The target is an acyl-CoA-binding protein from Thiomicrorhabdus, a member of a family that carries fatty acyl-CoA esters. The site is mostly helical, with a hydrophobic patch among many charged residues, and the binder is a nanobody.

Target sequence: MSTPEPQNLSEALELYNDLYALTSQTQGFPYAEECLLSALYRQATIGDCIGSRPSRKEYFERHKFDVWHELKGMPQEDAEVLFIQELMRVNQELTQTIETTAA

Starting nanobody: QVQLQESGGGLVQAGGSLRLSCAASGSIISSYTMGWYRQAPGKQRELVAHSYRSIVNVYADSVKGRFTISRDNAKNTVYLQMNSLKPEDTAVYYCNAYRAGRGGRGDDYWGQGTQVTVSS

In silico complex, binder last:
């Protein structure tokens, strides 16, 4: 029980920033997980996707936008719950040794 | 350690439909981002669809509205329903499973692929 579960979006953002800093010294934050977490955070704080789709040259920002766009209709409260849940799963994955290869 | 087996490919006329299946073993797919990719001869492998955990699905522009990714967690299987097929969809289709690893690096697992051929 090394990391307590965040009880709200503000606490979750603090954990996210800690994980982001952790990964900055290695391979960076995992792409698919960052896309999902970014989309859930935007859905939780803004709601449905707004603004212009980033250009094809801005591949990563464009993909994050597309994931957010596909969350259209998800209530902000639900997005917050999912953000916290997925963040805890990512925290476990980033900080744990993978032990299943031998068994 | 995750093993993926695609099936359901074949020859179909333009305008037709196919459903691809990807049966997974060795781990539960609910903890993974699952995807379908395709590679036509002489071209780079390209993303077709992602299922980000079981939360949200995203599609390449070229297939949006025609293809649908879905999961059956009880069968540990991912599907790609392909409707309104075009000759341009001809490719080998690969199933992919991705999850982050320690320190940010993720490991990809890939199936062997299944051929889809769309005749005009």
């Amino acid at each position: 029980m090394s990391t307590p579960e965040p009880q709200n979006l503000s606490e979750a953002l603090e954990l996210y920033n800690d994980l982001y800093a952790l990964t900055s010294q290695t391979q960076g934050f995992p792409y698919a997980e960052e896309c999902l977490l970014s989309a859930l955070y935007r859905q939780a704080t803004i709601g449905d996707c707004i603004g212009s789709r980033p250009s094809r040259k801005e591949y990563f920002e464009r993909h994050k936008f597309d994931v957010w766009h596909e969350l259209k209709g998800m209530p902000q409260e639900d997005a917050e719950v999912l953000f916290i849940q997925e963040l805890m799963r990512v925290n476990q994955e980033l900080t744990q040794t993978i032990e299943t290869t031998a068994a | 350690q995750v093993q993926l087996q695609e099936s359901g490919g074949g020859l179909v006329q333009a305008g037709g439909s196919l459903r691809l299946s990807c049966a997974a073993s060795g781990s539960i797919i609910s903890s993974y981002t699952m995807g379908w990719y395709r590679q036509a001869p002489g071209k780079q492998r390209e993303l077709v669809a992602h299922s980000y955990r079981s939360i949200v699905n995203v599609y390449a522009d070229s297939v949006k509205g025609r293809f649908t990714i879905s999961r059956d967690n009880a069968k540990n299987t991912v599907y790609l329903q392909m409707n309104s097929l075009k000759p341009e969809d001809t490719a080998v289709y690969y199933c992919n499973a991705y999850r982050a690893g320690r320190g940010g690096r993720g490991d990809d697992y890939w199936g062997q692929g299944t051929q889809v051929t769309v005749s005009s």

Numbering runs sequentially along each chain rather than following an antibody scheme. All structures and binding changes here are computed predictions, not measurements. Each design mutates the nanobody and is compared with the parent, the best design so far.

## Design 1: Y52F and I55L

Problem: In CDR2, Y52 packs against target A32, C35, L36 and V67 and hydrogen-bonds to H63, while I55 rests on target L36 and E86. What do Y to F at position 52 and I to L at position 55 do?

Solution: They are predicted to impair binding severely, leaving no reliable pose. Phenylalanine lacks the hydroxyl for that hydrogen bond, and leucine branches differently; either could matter.

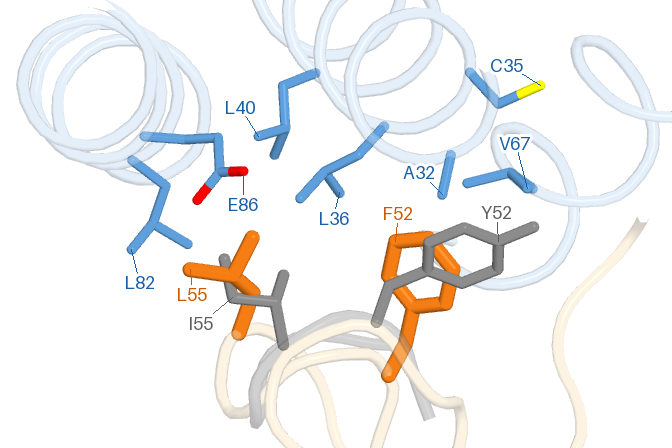
Y52F and I55L near target A32, L36, V67 and E86, with old side chains gray, new ones orange and target residues blue. Only one of the repeated predictions is pictured each time, with dashes for its possible hydrogen bonds; the text counts only contacts that most of the models share.

## Design 2: I28D and D107L

Problem: Neither I28 in CDR1 nor D107 in CDR3 consistently touches the target. Can I to D at position 28 and D to L at position 107 matter?

Solution: The pair is predicted to improve binding and becomes the parent. Neither new residue makes a lasting contact, so the interface offers no explanation.

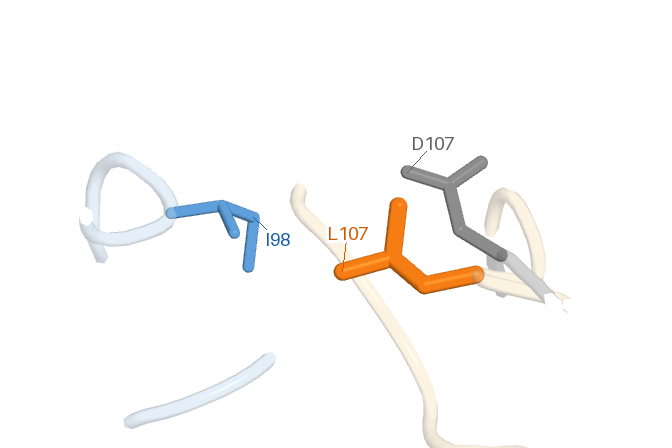
D107L with target I98.

## Design 3: V56P and Y98F

Problem: V56 in CDR2 lies against target E70 and L71, and Y98 in CDR3 against target A32. How do V to P at position 56 and Y to F at position 98 fare?

Solution: The design is predicted to bind far more weakly, with no dependable placement. Proline may distort CDR2, though the missing tyrosine hydroxyl could also contribute.

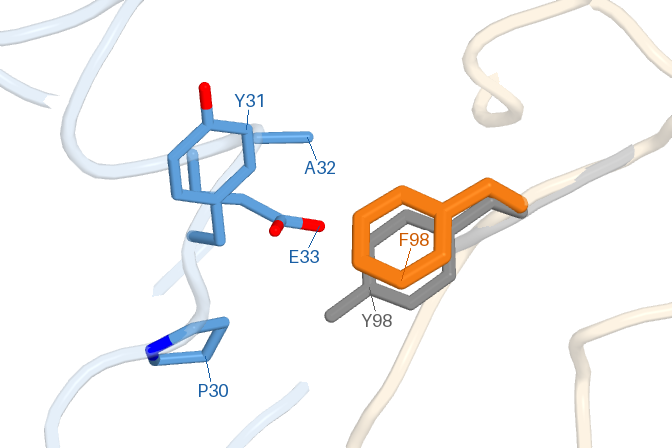
Y98F laid onto the earlier pose, by target P30, Y31, A32 and E33.

## Design 4: V56A and R105G

Problem: V56 covers target E70 and L71, while R105 in CDR3 only grazes target Q27. What about V to A at position 56 and R to G at position 105?

Solution: These are predicted to be very harmful, and the pose becomes uncertain. Alanine may be too small to cover target L71.

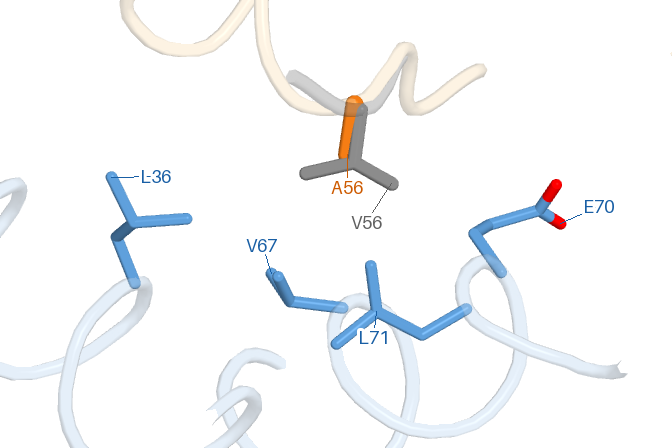
V56A laid onto the earlier pose, by target L36, V67, E70 and L71.

## Design 5: V56P and R105M

Problem: The same residues sit by target E70, L71 and Q27. What follows from V to P at position 56 and R to M at position 105?

Solution: The combination is predicted to be strongly deleterious, without a credible complex. Losing V56 is common to three failures, suggesting that its branched side chain fits this spot.

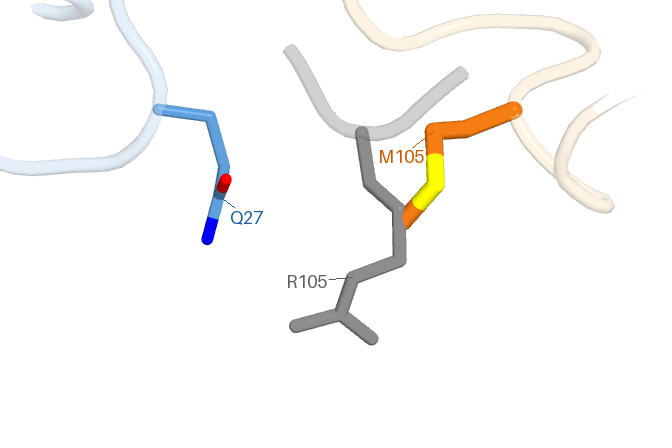
R105M laid onto the earlier pose, by target Q27.

## Design 6: Y52H and R53N

Problem: Y52 occupies the hydrophobic patch, and the nanobody's R53 forms salt bridges with target E33, E86 and E93, despite lying against target R89. What do Y to H at position 52 and R to N at position 53 bring?

Solution: They are predicted to impair binding greatly, and no convincing pose emerges. Histidine offers less hydrophobic surface, and neutral asparagine cannot form salt bridges.

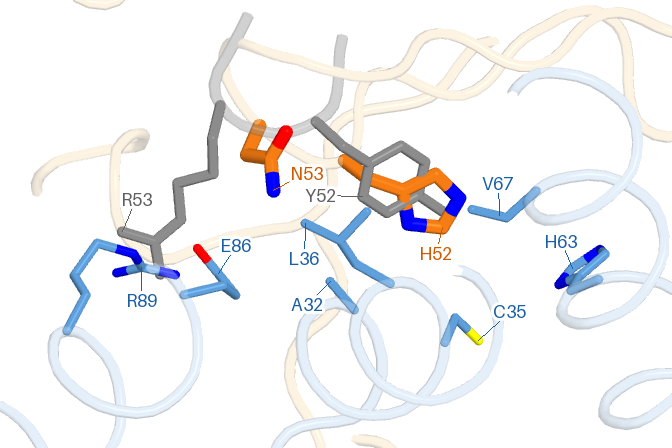
Y52H and R53N near target L36, H63, V67, E86 and R89.

## Design 7: S30T and G103E

Problem: S30 in CDR1 brushes target R89, and the backbone of G103 in CDR3 hydrogen-bonds to target T26 and L94. How about S to T at position 30 and G to E at position 103?

Solution: This design is predicted to bind more weakly. T30 makes no regular contact, and E103 keeps the bond to target T26 but loses L94. Glycine's flexibility may help the backbone meet the target.

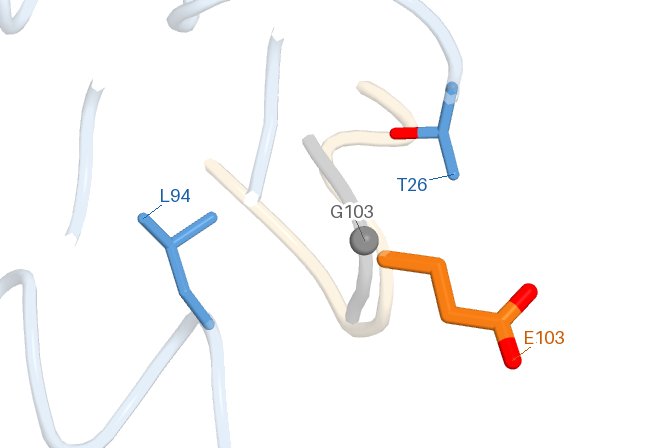
G103E with target T26 and L94.

## Design 8: R99L and G101T

Problem: In CDR3, R99 leans on target E93, and G101 skims target E93 and L94. What happens with R to L at position 99 and G to T at position 101?

Solution: The mutations are predicted to be very harmful. L99 loses contact, while T101 still only skims the surface. Y98 gains a hydrogen bond to the backbone of target Y31, but A100 loses its backbone bond to target E33. Leucine probably suits this acidic area poorly, and threonine may shift the loop.

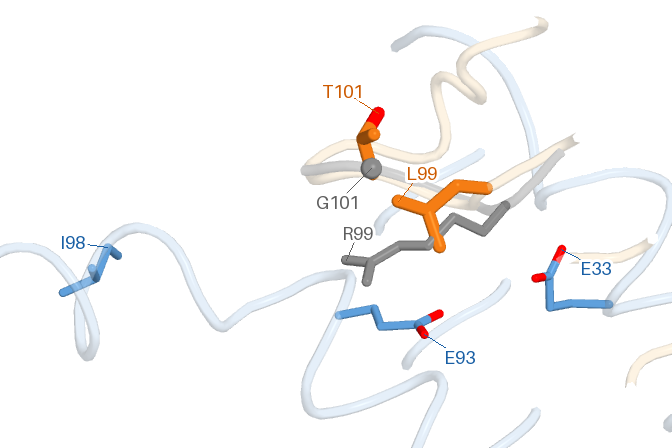
R99L and G101T with target E33, E93 and I98.

## Design 9: S31W and Y52N

Problem: S31 in CDR1 lightly touches target R89 and E93, and Y52 sits on the patch around target L36. What comes of S to W at position 31 and Y to N at position 52?

Solution: The design is predicted to bind much more weakly and has no trustworthy pose. Asparagine likely cannot replace the ring's packing, and tryptophan may crowd the edge.

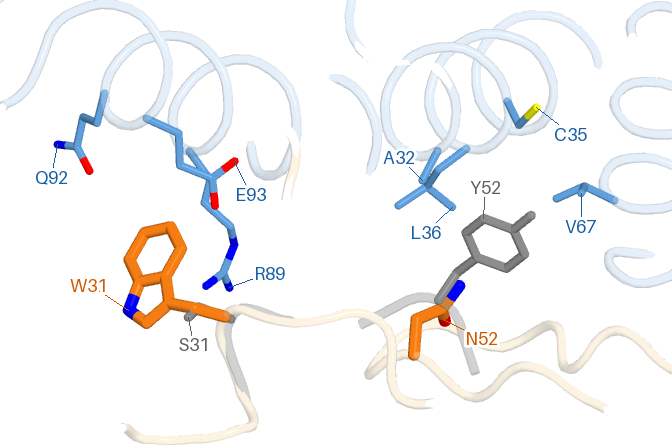
Y52N and S31W laid onto the earlier pose, by target L36, V67, R89 and E93.

## Design 10: G26Y and R105L

Problem: G26 in CDR1 has no regular target contact, and R105 grazes target Q27. What is the effect of G to Y at position 26 and R to L at position 105?

Solution: They are predicted to be strongly deleterious, with the placement in doubt. Such sparse contacts do not explain the loss.

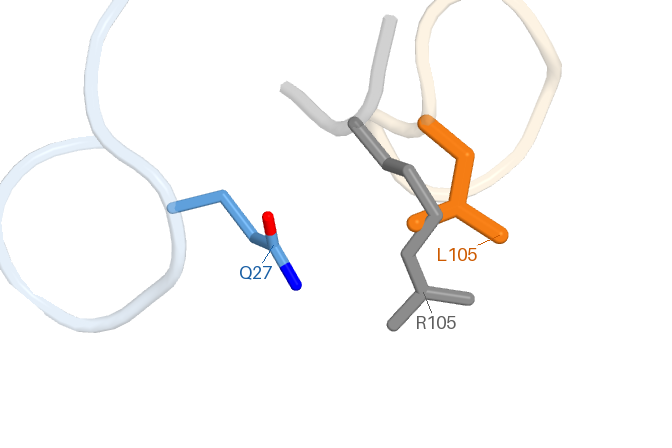
R105L with target Q27.

## Design 11: Y52R and G104F

Problem: Y52 packs on the patch and bonds to target H63, while G104 in CDR3 brushes target Q27, G28, P30 and L94. Where do Y to R at position 52 and G to F at position 104 lead?

Solution: They are predicted to impair binding. The nanobody adopts a different pose, with R52 making no stable contact and F104 against target L13 and N17. A charged side chain probably fits the hydrophobic patch badly.

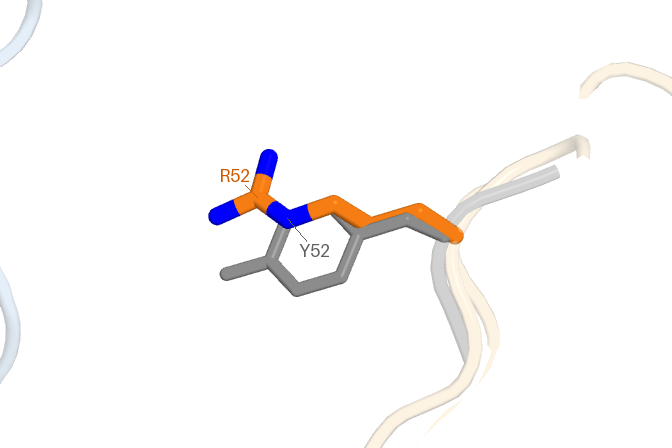
Y52R, with the old binder laid onto the new pose and no target residue near enough to draw.

## Design 12: S31N and R102P

Problem: S31 lightly touches target R89 and E93, and R102 in CDR3 skims target E93, L94, Q96, T97 and I98. How do S to N at position 31 and R to P at position 102 fare?

Solution: They are predicted to be beneficial, giving a new parent. N31 hydrogen-bonds to target R89, P102 stays lightly against the helix, and R99 gains a salt bridge to target E93. The new polar contacts may help, as may a stiffer CDR3.

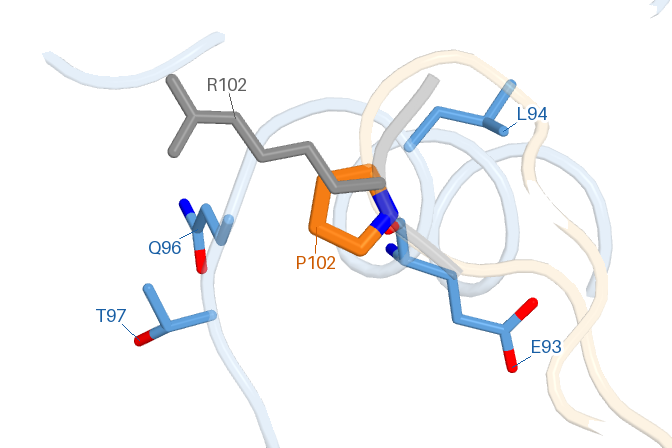
R102P with target E93, L94, Q96 and T97.

## Design 13: I55F and G104T

Problem: I55 nestles against target L36, L82 and E86, and G104 brushes the target around Q27 and P30. What about I to F at position 55 and G to T at position 104?

Solution: The pair is predicted to impair binding sharply, leaving the pose unresolved. Phenylalanine may overfill isoleucine's space, or position 104 may have no room for a side chain.

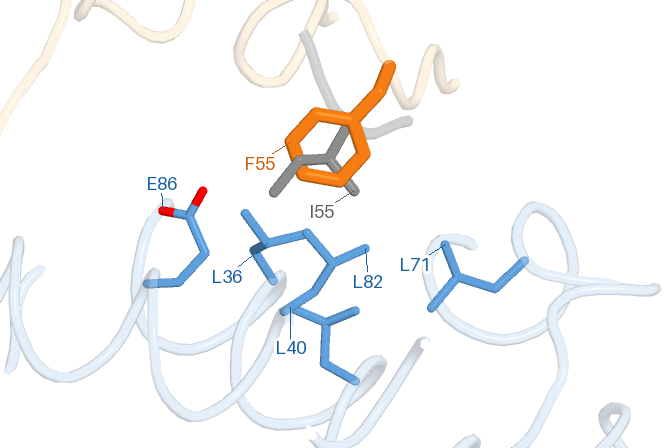
I55F among target L36, L40, L71, L82 and E86.

## Design 14: V58Y and G101M

Problem: V58 in CDR2 rests on target V67 and E70, and G101 skims target E93 and L94. What do V to Y at position 58 and G to M at position 101 do?

Solution: This design is predicted to bind far more weakly, with no reliable docking. Both mutations add bulk near target helices, so either could clash.

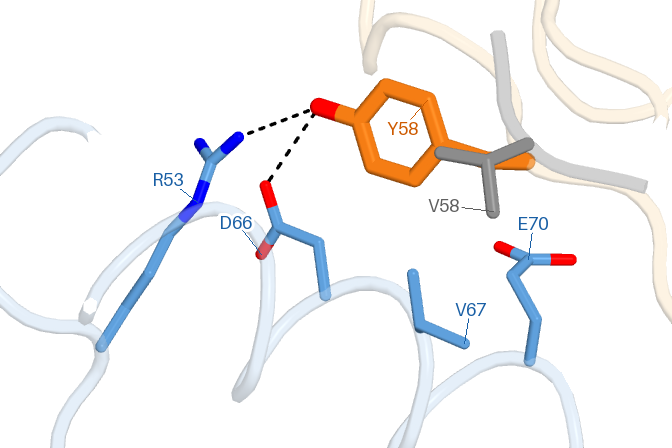
V58Y with target R53, D66, V67 and E70.

## Design 15: A100V and G106A

Problem: In CDR3, A100 packs on target P30 and E33, with a backbone hydrogen bond to E33, while G106 has no lasting contact. What follows from A to V at position 100 and G to A at position 106?

Solution: They are predicted to be helpful and are carried forward. V100 keeps alanine's contacts and reaches target E93, perhaps filling a gap, while A106 stays clear. P102 now packs on target Q96, G104's backbone bonds to target Q27, and G103's backbone bond moves from target L94 to E93. The nanobody's R53 loses its salt bridge to target E93, and R99 its packing there.

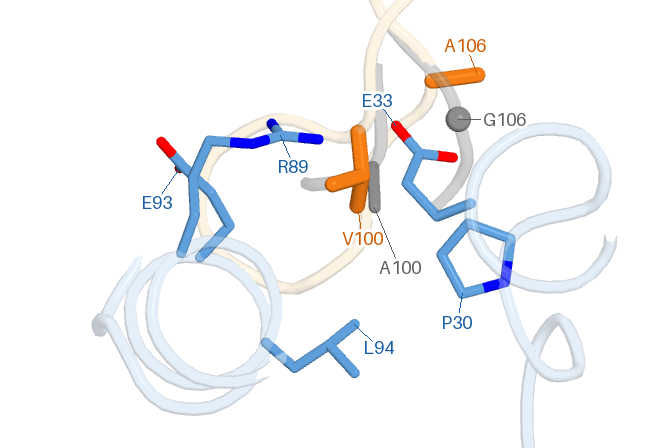
A100V and G106A with target P30, E33, R89, E93 and L94.

## Design 16: T33V and G101Y

Problem: T33 in CDR1 sits on target A32, and G101 just touches target E93. How about T to V at position 33 and G to Y at position 101?

Solution: These are predicted to be very harmful, and no clear pose remains. Valine keeps threonine's shape but drops its hydroxyl. The likelier cause is crowding at position 101, where every larger residue has accompanied a loss.

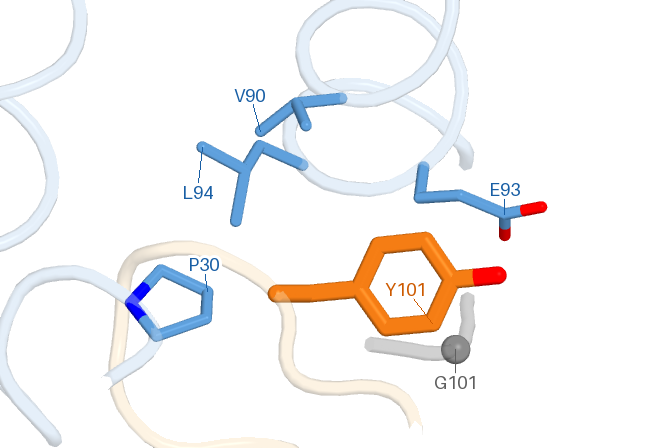
G101Y laid onto the earlier pose, by target P30, V90, E93 and L94.

## Design 17: V100D and R105P

Problem: V100 lies against target P30, E33 and E93, and R105 grazes target Q27. What happens with V to D at position 100 and R to P at position 105?

Solution: They are predicted to be strongly deleterious, with no credible pose. Aspartate is probably repelled by the target glutamates, and proline may also constrain the loop.

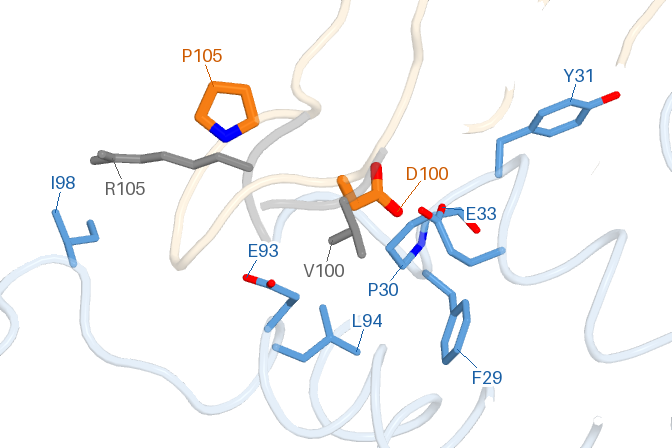
V100D and R105P laid onto the earlier pose, by target P30, E33, E93 and L94.

## Design 18: N31S and R105G

Problem: In this parent, N31 only brushes target R89, and R105 target Q27. What comes of N to S at position 31, restoring the original residue, and R to G at position 105?

Solution: The design is predicted to bind more tightly and becomes the parent. S31 still brushes target R89, and G105 makes no steady contact. H50 and Y98 now pack on target Y31, and Y98 hydrogen-bonds to its backbone, while P102's packing on target Q96 and G104's bond to target Q27 are lost. A more flexible CDR3 may settle differently. The result also points toward V56A as the problem in design 4.

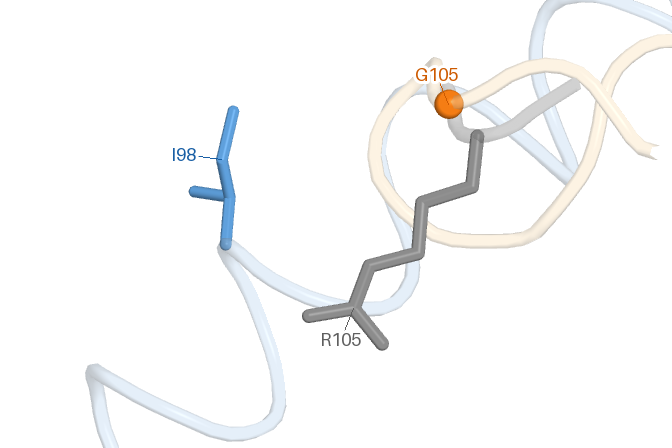
R105G with target I98.

## What this target wants

Design 18 is the best overall, with a confidently modelled interface, and is predicted to bind far more tightly than the start. It carries I28D, A100V, R102P, R105G, G106A and D107L.

Final nanobody: QVQLQESGGGLVQAGGSLRLSCAASGSDISSYTMGWYRQAPGKQRELVAHSYRSIVNVYADSVKGRFTISRDNAKNTVYLQMNSLKPEDTAVYYCNAYRVGPGGGALDYWGQGTQVTVSS

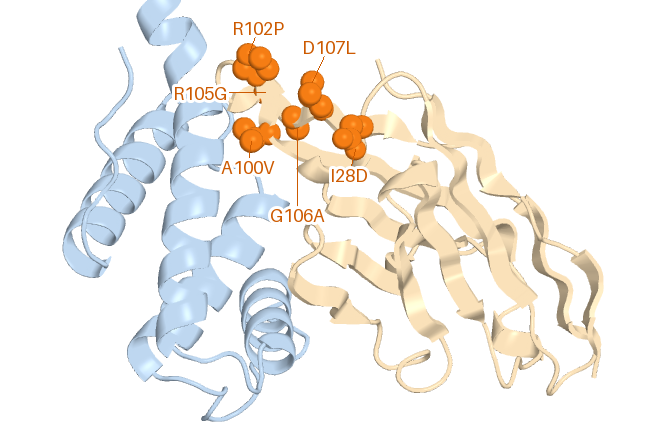
The final complex, with the target pale blue, the binder pale orange and side chains that differ from the start as orange spheres.

Mutations always come in pairs here, so individual roles are inferences. The predictions favor keeping CDR2 intact: tyrosine at position 52 for the hydrophobic patch and target H63, arginine at 53 for target E86, and branched aliphatic residues at 55, 56 and 58 for target L36, L71 and V67. In the framework, D61 pairs with target R53 and R62, and K64 with target E70.

In CDR3, they favor tyrosine at 98 against target Y31, arginine at 99 for target E93, and a small hydrophobic residue such as valine at 100. Glycine is preferred at 101, 103 and 104, while proline at 102 and glycine at 105 fit well. They argue against replacing Y52, reshaping the CDR2 hydrophobic residues, adding bulk where CDR3 runs close to the target, or placing acidic side chains near target E33 and E93.